Designing a nanobody against a HicB family antitoxin

The target is a HicB family antitoxin from a type II toxin-antitoxin system of Eubacteriales. Its sequence is: MKENYVYPAVFTKTEQGNIEITFLDFPEIIAEASSTDEALKTAQEALAISILGYLEEKRELPEASFLMEGVIYIQVWMPFFKNMAKEVYVRKSVTIPEWLDILAKKNSVNYSAALVKGIKSELGIEN

The binding site spans strands, loops and a helical surface. The starting binder is a 113-residue nanobody: QVQLQESGGGLVQAGGSLRLSCAASGNTSSISTMGWYRQAPGKEREFVAAITRSGRTKYADSVKGRFTISRDNAKNTVYLQMNSLKPEDTAVYYCASNYPKYWGQGTQVTVSS

Structure prediction before any mutation:
Amino acid sequence: MKENYVYPAVFTKTEQGNIEITFLDFPEIIAEASSTDEALKTAQEALAISILGYLEEKRELPEASFLMEGVIYIQVWMPFFKNMAKEVYVRKSVTIPEWLDILAKKNSVNYSAALVKGIKSELGIEN
Amino acid sequence: QVQLQESGGGLVQAGGSLRLSCAASGNTSSISTMGWYRQAPGKEREFVAAITRSGRTKYADSVKGRFTISRDNAKNTVYLQMNSLKPEDTAVYYCASNYPKYWGQGTQVTVSS
């Protein structure tokens, strides 16, 4: 099962100073980012979501175009995006200070939910 | 989640016009790009048009010059103005958002000769 996909994107500066993002092989994709720094992330998200749609519907993906100029090649690693959509959980063993464990038990804290929230916070991921 | 509701489909004679609407509700702050797709019986769903929040548009070659997509961000609504309709435009038209991540239930458009 293929995990990595690479497709050429075209970035175009708009009149408002945004970056328009399109893909030669995906006529349905048009996205915008407010800066160059955000444009790559936005392109990856748009491409990944479109690929997930093709895979869910069991459609054949477009063959990637190859152009020498005017494109930025965008790579997506699909296990990351599939896991986020399916919310696949893995077991982890962790240790915490005993005083914290006592308080958490007394207050009926859901350890798994707290851990997920803490990791998302460290990564800057919003729910 | 985001819910999309299409309206405005129907029967129209070739050469006529129809305007589709799609209202979004739910977590609408997460919607950036909205668009339209269509599926005729026995065919794969195909892209028709898309529009970004700032109004940038993209069209399938088969509808360029005949169809116009627009949106009202205050109403979270996207429109598809379909002019010069042909029998081959007959399909169920689906509203979609975010490349697409969310789908409406579809509205039937039938163009008679």

Residues are numbered sequentially along each chain, not by an antibody scheme. All structures are predictions, and every binding outcome is computed from them rather than measured.

At the start, the binder's CDR2 loop makes hydrogen bonds from T52 and S54 to target E32, and a salt bridge from R56 to target E20. Binder K58, also in CDR2, and T33, in CDR1, bond to the backbone of the target loop running from P27 to I30. In CDR3, Y99 rests against target A31, A46 and I49. Framework residues Y37 and F47 lean on the target loop, while framework R45 pairs with target E57. This design is the first to serve as the current lead, on which each trial is built and against which it is judged.

Trial 1. Is predicted binding preserved, improved or reduced following S54E, K58Q and P100Y?

Result: Reduced. Binder S54 and K58 normally supply hydrogen bonds, while P100 in CDR3 only grazes target I49. The variant cannot be placed reliably. A glutamate facing target E32 may be repelled, but the three effects cannot be separated.

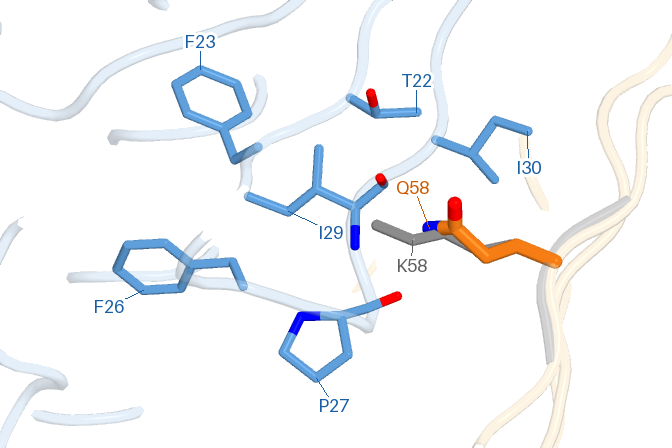
K58Q is overlaid on the earlier pose near target P27, I29 and I30, with the old side chain gray, the new one orange and target residues blue. Throughout, dashed lines are the polar contacts of just the one model drawn; a bond that most other predictions lack is treated as absent in the text.

Trial 2. What would you expect if T52L were applied to the binder?

Result: Expect weaker binding. Leucine still touches target I30 and E32 and reaches E20, but lacks the hydroxyl that bonds to E32. The pose shifts and, despite some new contacts elsewhere, binder F47 and K58 lose their hold on target P27.

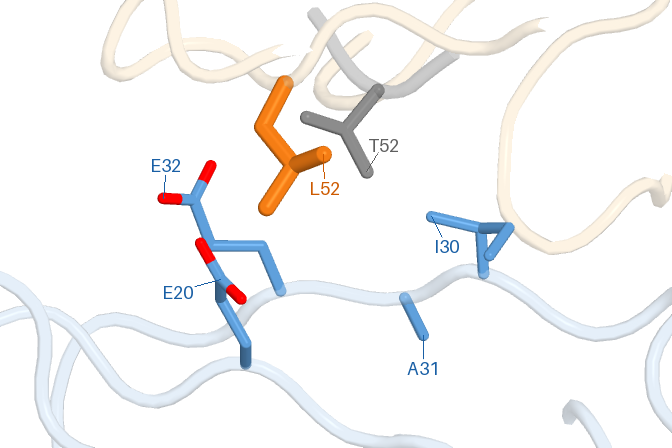
T52L is shown with target E20, I30 and E32.

Trial 3. After T33S, S54A and Y99T, does the binder bind more or less avidly?

Result: Far less avidly, by prediction. The mutations remove the hydroxyl that binder S54 offers target E32, the ring lying against target A46 and I49, and the methyl group of binder T33. No dependable pose emerges to show which loss matters most.

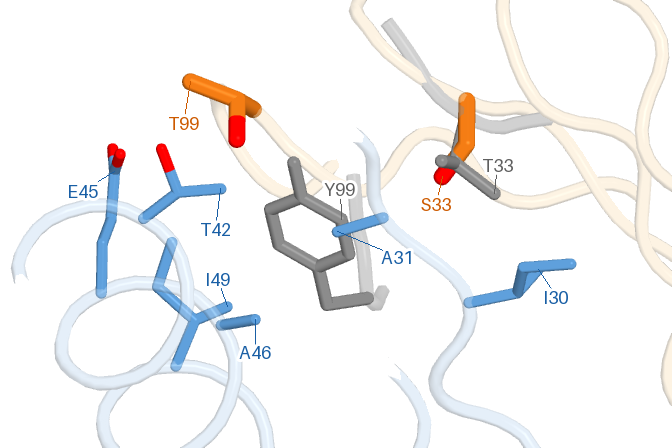
Y99T and T33S are overlaid on the earlier pose near target I30, A31, A46 and I49.

Trial 4. What's the likely effect of K58L?

Result: A large predicted loss in binding. Lysine lies along target P27 and I30 and bonds to the backbone of P27 and I29. Leucine's side chain cannot donate hydrogen bonds, which may explain why the variant finds no settled position.

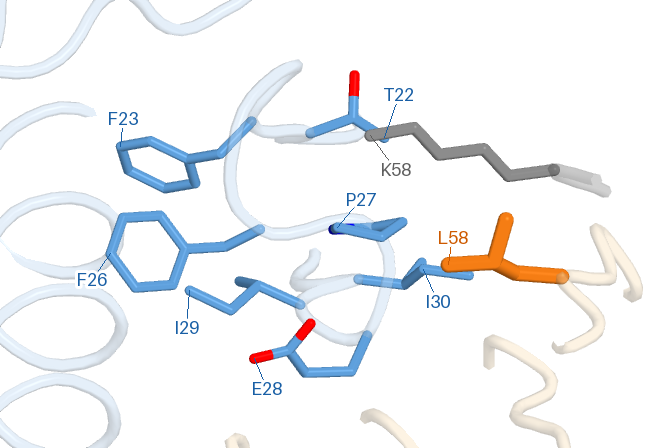
K58L is shown with target P27, I29 and I30.

Trial 5. Does binding survive T52S intact?

Result: No, it is predicted to weaken sharply, and the pose becomes uncertain. Serine keeps a hydroxyl that could bond to target E32, so threonine's methyl group probably matters too, either by fitting against target I30 or by orienting that hydroxyl.

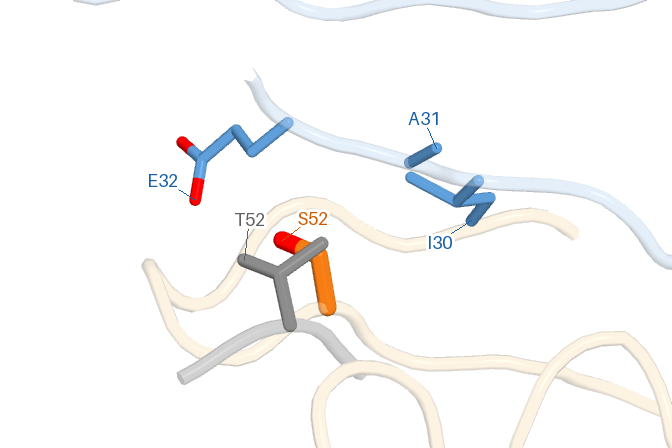
T52S is shown with target I30, A31 and E32.

Trial 6. Compare the Y99L variant with the current lead: which binds more tightly?

Result: The current lead, by a wide predicted margin. Tyrosine covers target A31, A46 and I49, whereas the leucine variant has no reliable placement. Hydrophobic character alone seems insufficient for this patch.

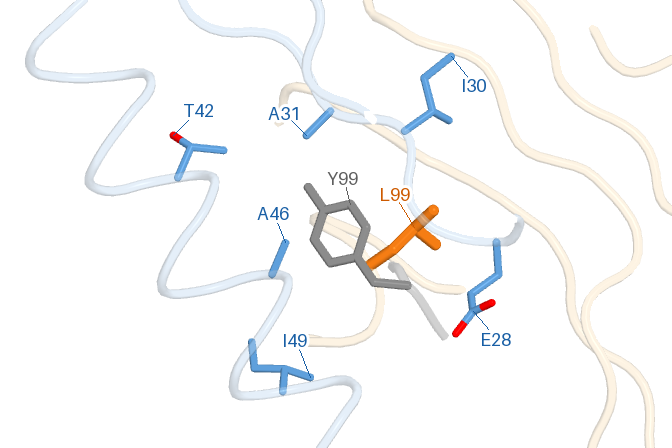
Y99L is shown with target A31, A46 and I49.

Trial 7. Is predicted binding preserved, improved or reduced following Y99T?

Result: Greatly reduced, with no trustworthy pose. Threonine is probably too short to span the surface that tyrosine covers. This mutation is therefore damaging even without its companions from trial 3.

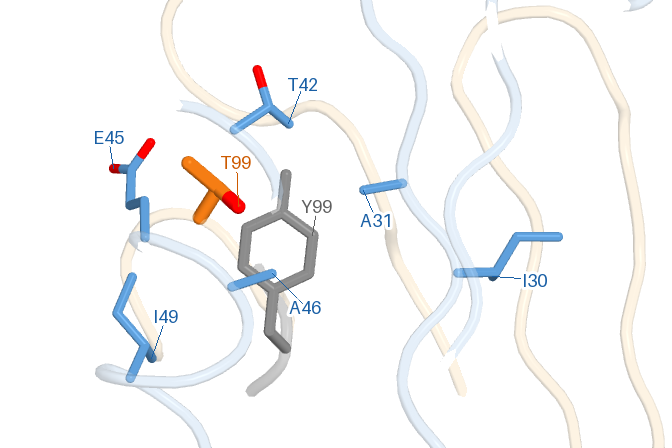
Y99T is overlaid on the earlier pose near target A31, A46 and I49.

Trial 8. What would you expect if A50N were applied to the binder?

Result: Expect stronger binding. This CDR2 alanine only brushes target E28 and I30, while asparagine forms a hydrogen bond to the E28 backbone, a plausible source of the gain. Binder T52 also picks up target A31, although binder F47 loses target P27 and binder K58 loses its bond to target I29. The A50N variant becomes the current lead.

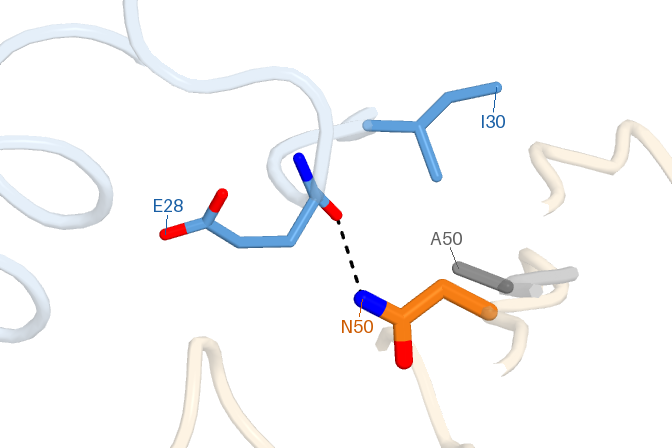
A50N is shown with target E28 and I30.

Trial 9. After T33V, does the binder bind more or less avidly?

Result: Less avidly, the prediction suggests. Valine resembles threonine in shape but has no hydroxyl, and the hydrogen bond to the backbone of target I30 gives way to a faint touch. That bond appears to be what threonine contributes.

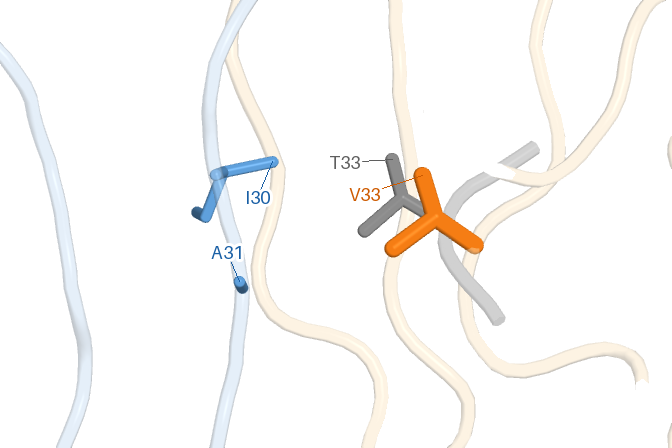
T33V is shown with target I30 and A31.

Trial 10. What's the likely effect of T33N, S54N and R56N together?

Result: A large loss in computed binding, with no clear pose. Binder R56 lies against target T14 and pairs with E20, a salt bridge that neutral asparagine cannot make. The bonds from binder T33 and S54 may also suffer, so no single mutation can be blamed.

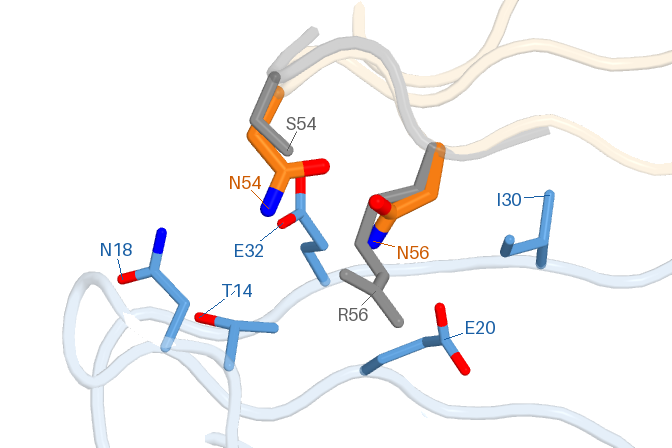
R56N and S54N are overlaid on the earlier pose near target T14, E20 and E32.

Trial 11. Does binding survive T52H intact?

Result: No, modelled binding weakens greatly. Threonine fits against target I30, A31 and E32 and bonds to E32. A histidine ring may be too bulky there, though the variant's pose is too uncertain to confirm a clash.

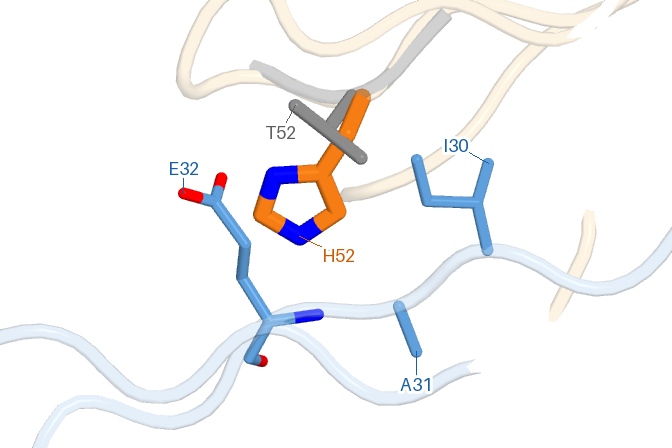
T52H is overlaid on the earlier pose near target I30, A31 and E32.

Trial 12. Compare the variant carrying N50A, T52S and K58R with the current lead: which binds more tightly?

Result: The current lead is predicted to, by far. The variant gives up the asparagine bonded to target E28, trims the threonine beside target I30 and replaces the lysine bonded to target P27. Its placement is unresolved. T52S is a suspect because it is harmful alone in trial 5, but nothing here isolates it.

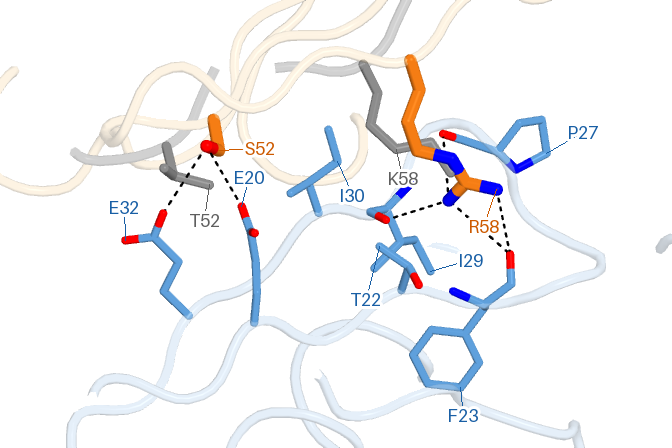
K58R and T52S are shown with target P27, I29, I30 and E32.

Trial 13. Is predicted binding preserved, improved or reduced following K58H?

Result: Greatly reduced, and no convincing pose remains. Histidine is shorter than lysine and mostly uncharged, so it probably cannot reproduce both the bond to the backbone of target P27 and the contact along I30.

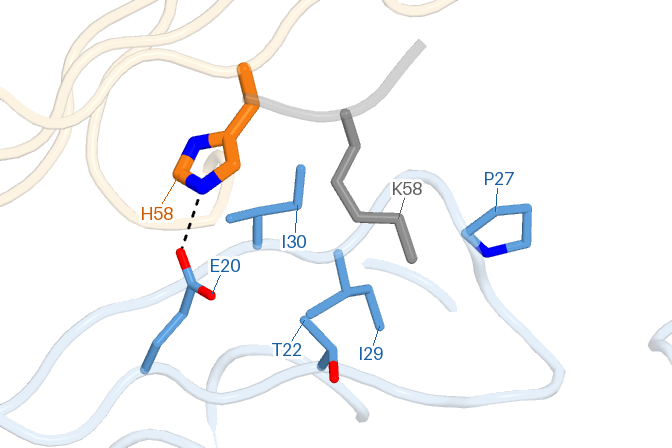
K58H is shown with target P27, I29 and I30.

Trial 14. What would you expect if P100K were applied to the binder?

Result: Expect stronger binding. Where proline hardly reaches target I49, lysine lies against target G53 and Y54 and forms a salt bridge with E57. Binder R45 gains a backbone hydrogen bond with target R59, and binder F47 and R56 add contacts. These gains apparently outweigh the lysine's closeness to the positive charge of target R59, along with the loss of binder T52's hold on target E32 and of binder Y99's contact with target A31. P100K joins A50N in the current lead.

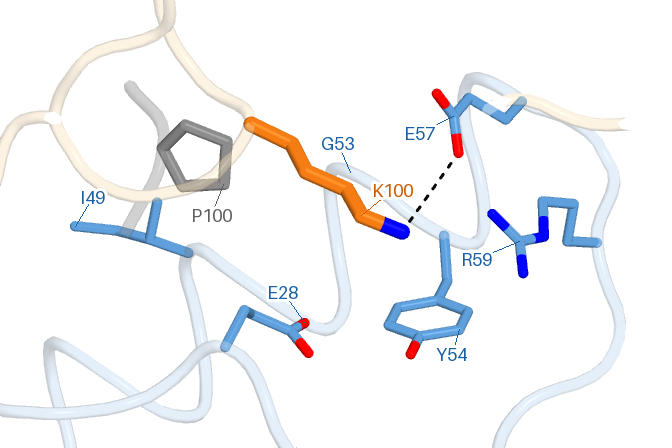
P100K is shown with target G53, Y54, E57 and R59.

Trial 15. After S32N, N50A and K58R, does the binder bind more or less avidly?

Result: More avidly, by prediction. In the current lead, binder K58 bonds to the backbone of target F26, P27 and I29. Arginine, with more hydrogen-bond donors, keeps these, adds the backbone of target F23 and touches T22. Binder position 32, in CDR1, has no steady contact before or after, and restoring A50 gives up the bond to target E28. Elsewhere, binder T52 regains its bond to target E32 and binder K101 meets target I49, while binder Y99 loses a bond to the backbone of target I30.

K58R is the most plausible contributor, though it is never tested alone. Its pairing with N50A here adds to the suspicion on T52S in trial 12, although the backgrounds differ. All three mutations pass into the current lead.

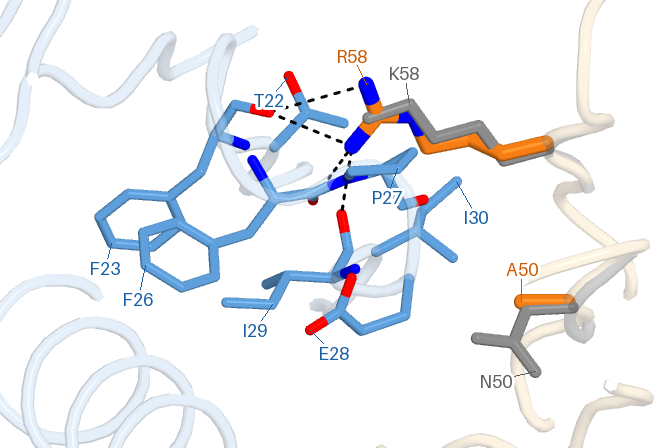
K58R and N50A are shown with target T22, F23 and F26 through I30.

Trial 16. What's the likely effect of S54K, R58W and Y99V together?

Result: A large predicted loss in binding. The variant replaces the serine bonded to target E32, the arginine gripping the target backbone and the tyrosine covering target A46 and I49. It cannot be positioned with confidence, and any of the three changes could contribute.

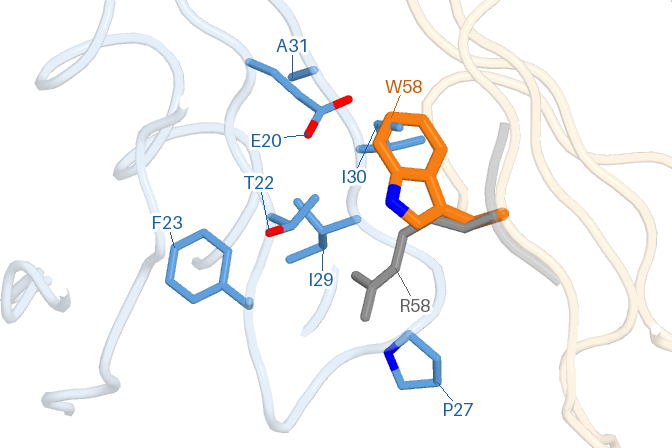
R58W is overlaid on the earlier pose near target F23, P27, I29 and I30.

The best design overall comes from trial 15 and is predicted to bind far better than the start. It carries S32N, K58R and P100K, with position 50 back to alanine: QVQLQESGGGLVQAGGSLRLSCAASGNTSSINTMGWYRQAPGKEREFVAAITRSGRTRYADSVKGRFTISRDNAKNTVYLQMNSLKPEDTAVYYCASNYKKYWGQGTQVTVSS

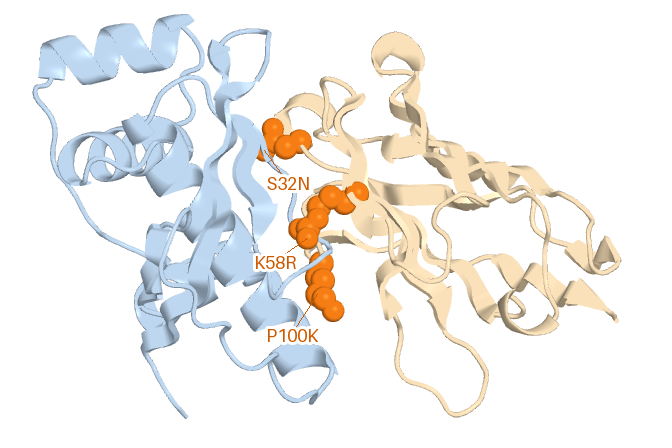
The final complex is shown with the target pale blue, the binder pale orange and side chains that differ from the start as orange spheres.

Against this target, the predictions favor a binder that offers hydrogen bonds to the exposed backbone in and around the loop from F26 to I30. Binder position 58 suits a long, positively charged donor, arginine in the best design, and position 33 does better with threonine's hydroxyl than with valine. Asparagine at binder position 50 helps in one setting but is dispensable. Position 52 favors threonine over both smaller and larger replacements, and position 99 favors tyrosine against target A46 and I49.

Around this core, the predictions favor complementing the target's acidic residues. Binder S54 bonds to target E32, binder R56 pairs with target E15 and E20, and binder K100 and R45 pair with target E57. The framework adds Y37 and F47 against the target loop and E44 opposite target R59. The changes to avoid in the binder are leucine or histidine at 58, serine, leucine or histidine at 52, valine at 33, and smaller, nonaromatic side chains at 99.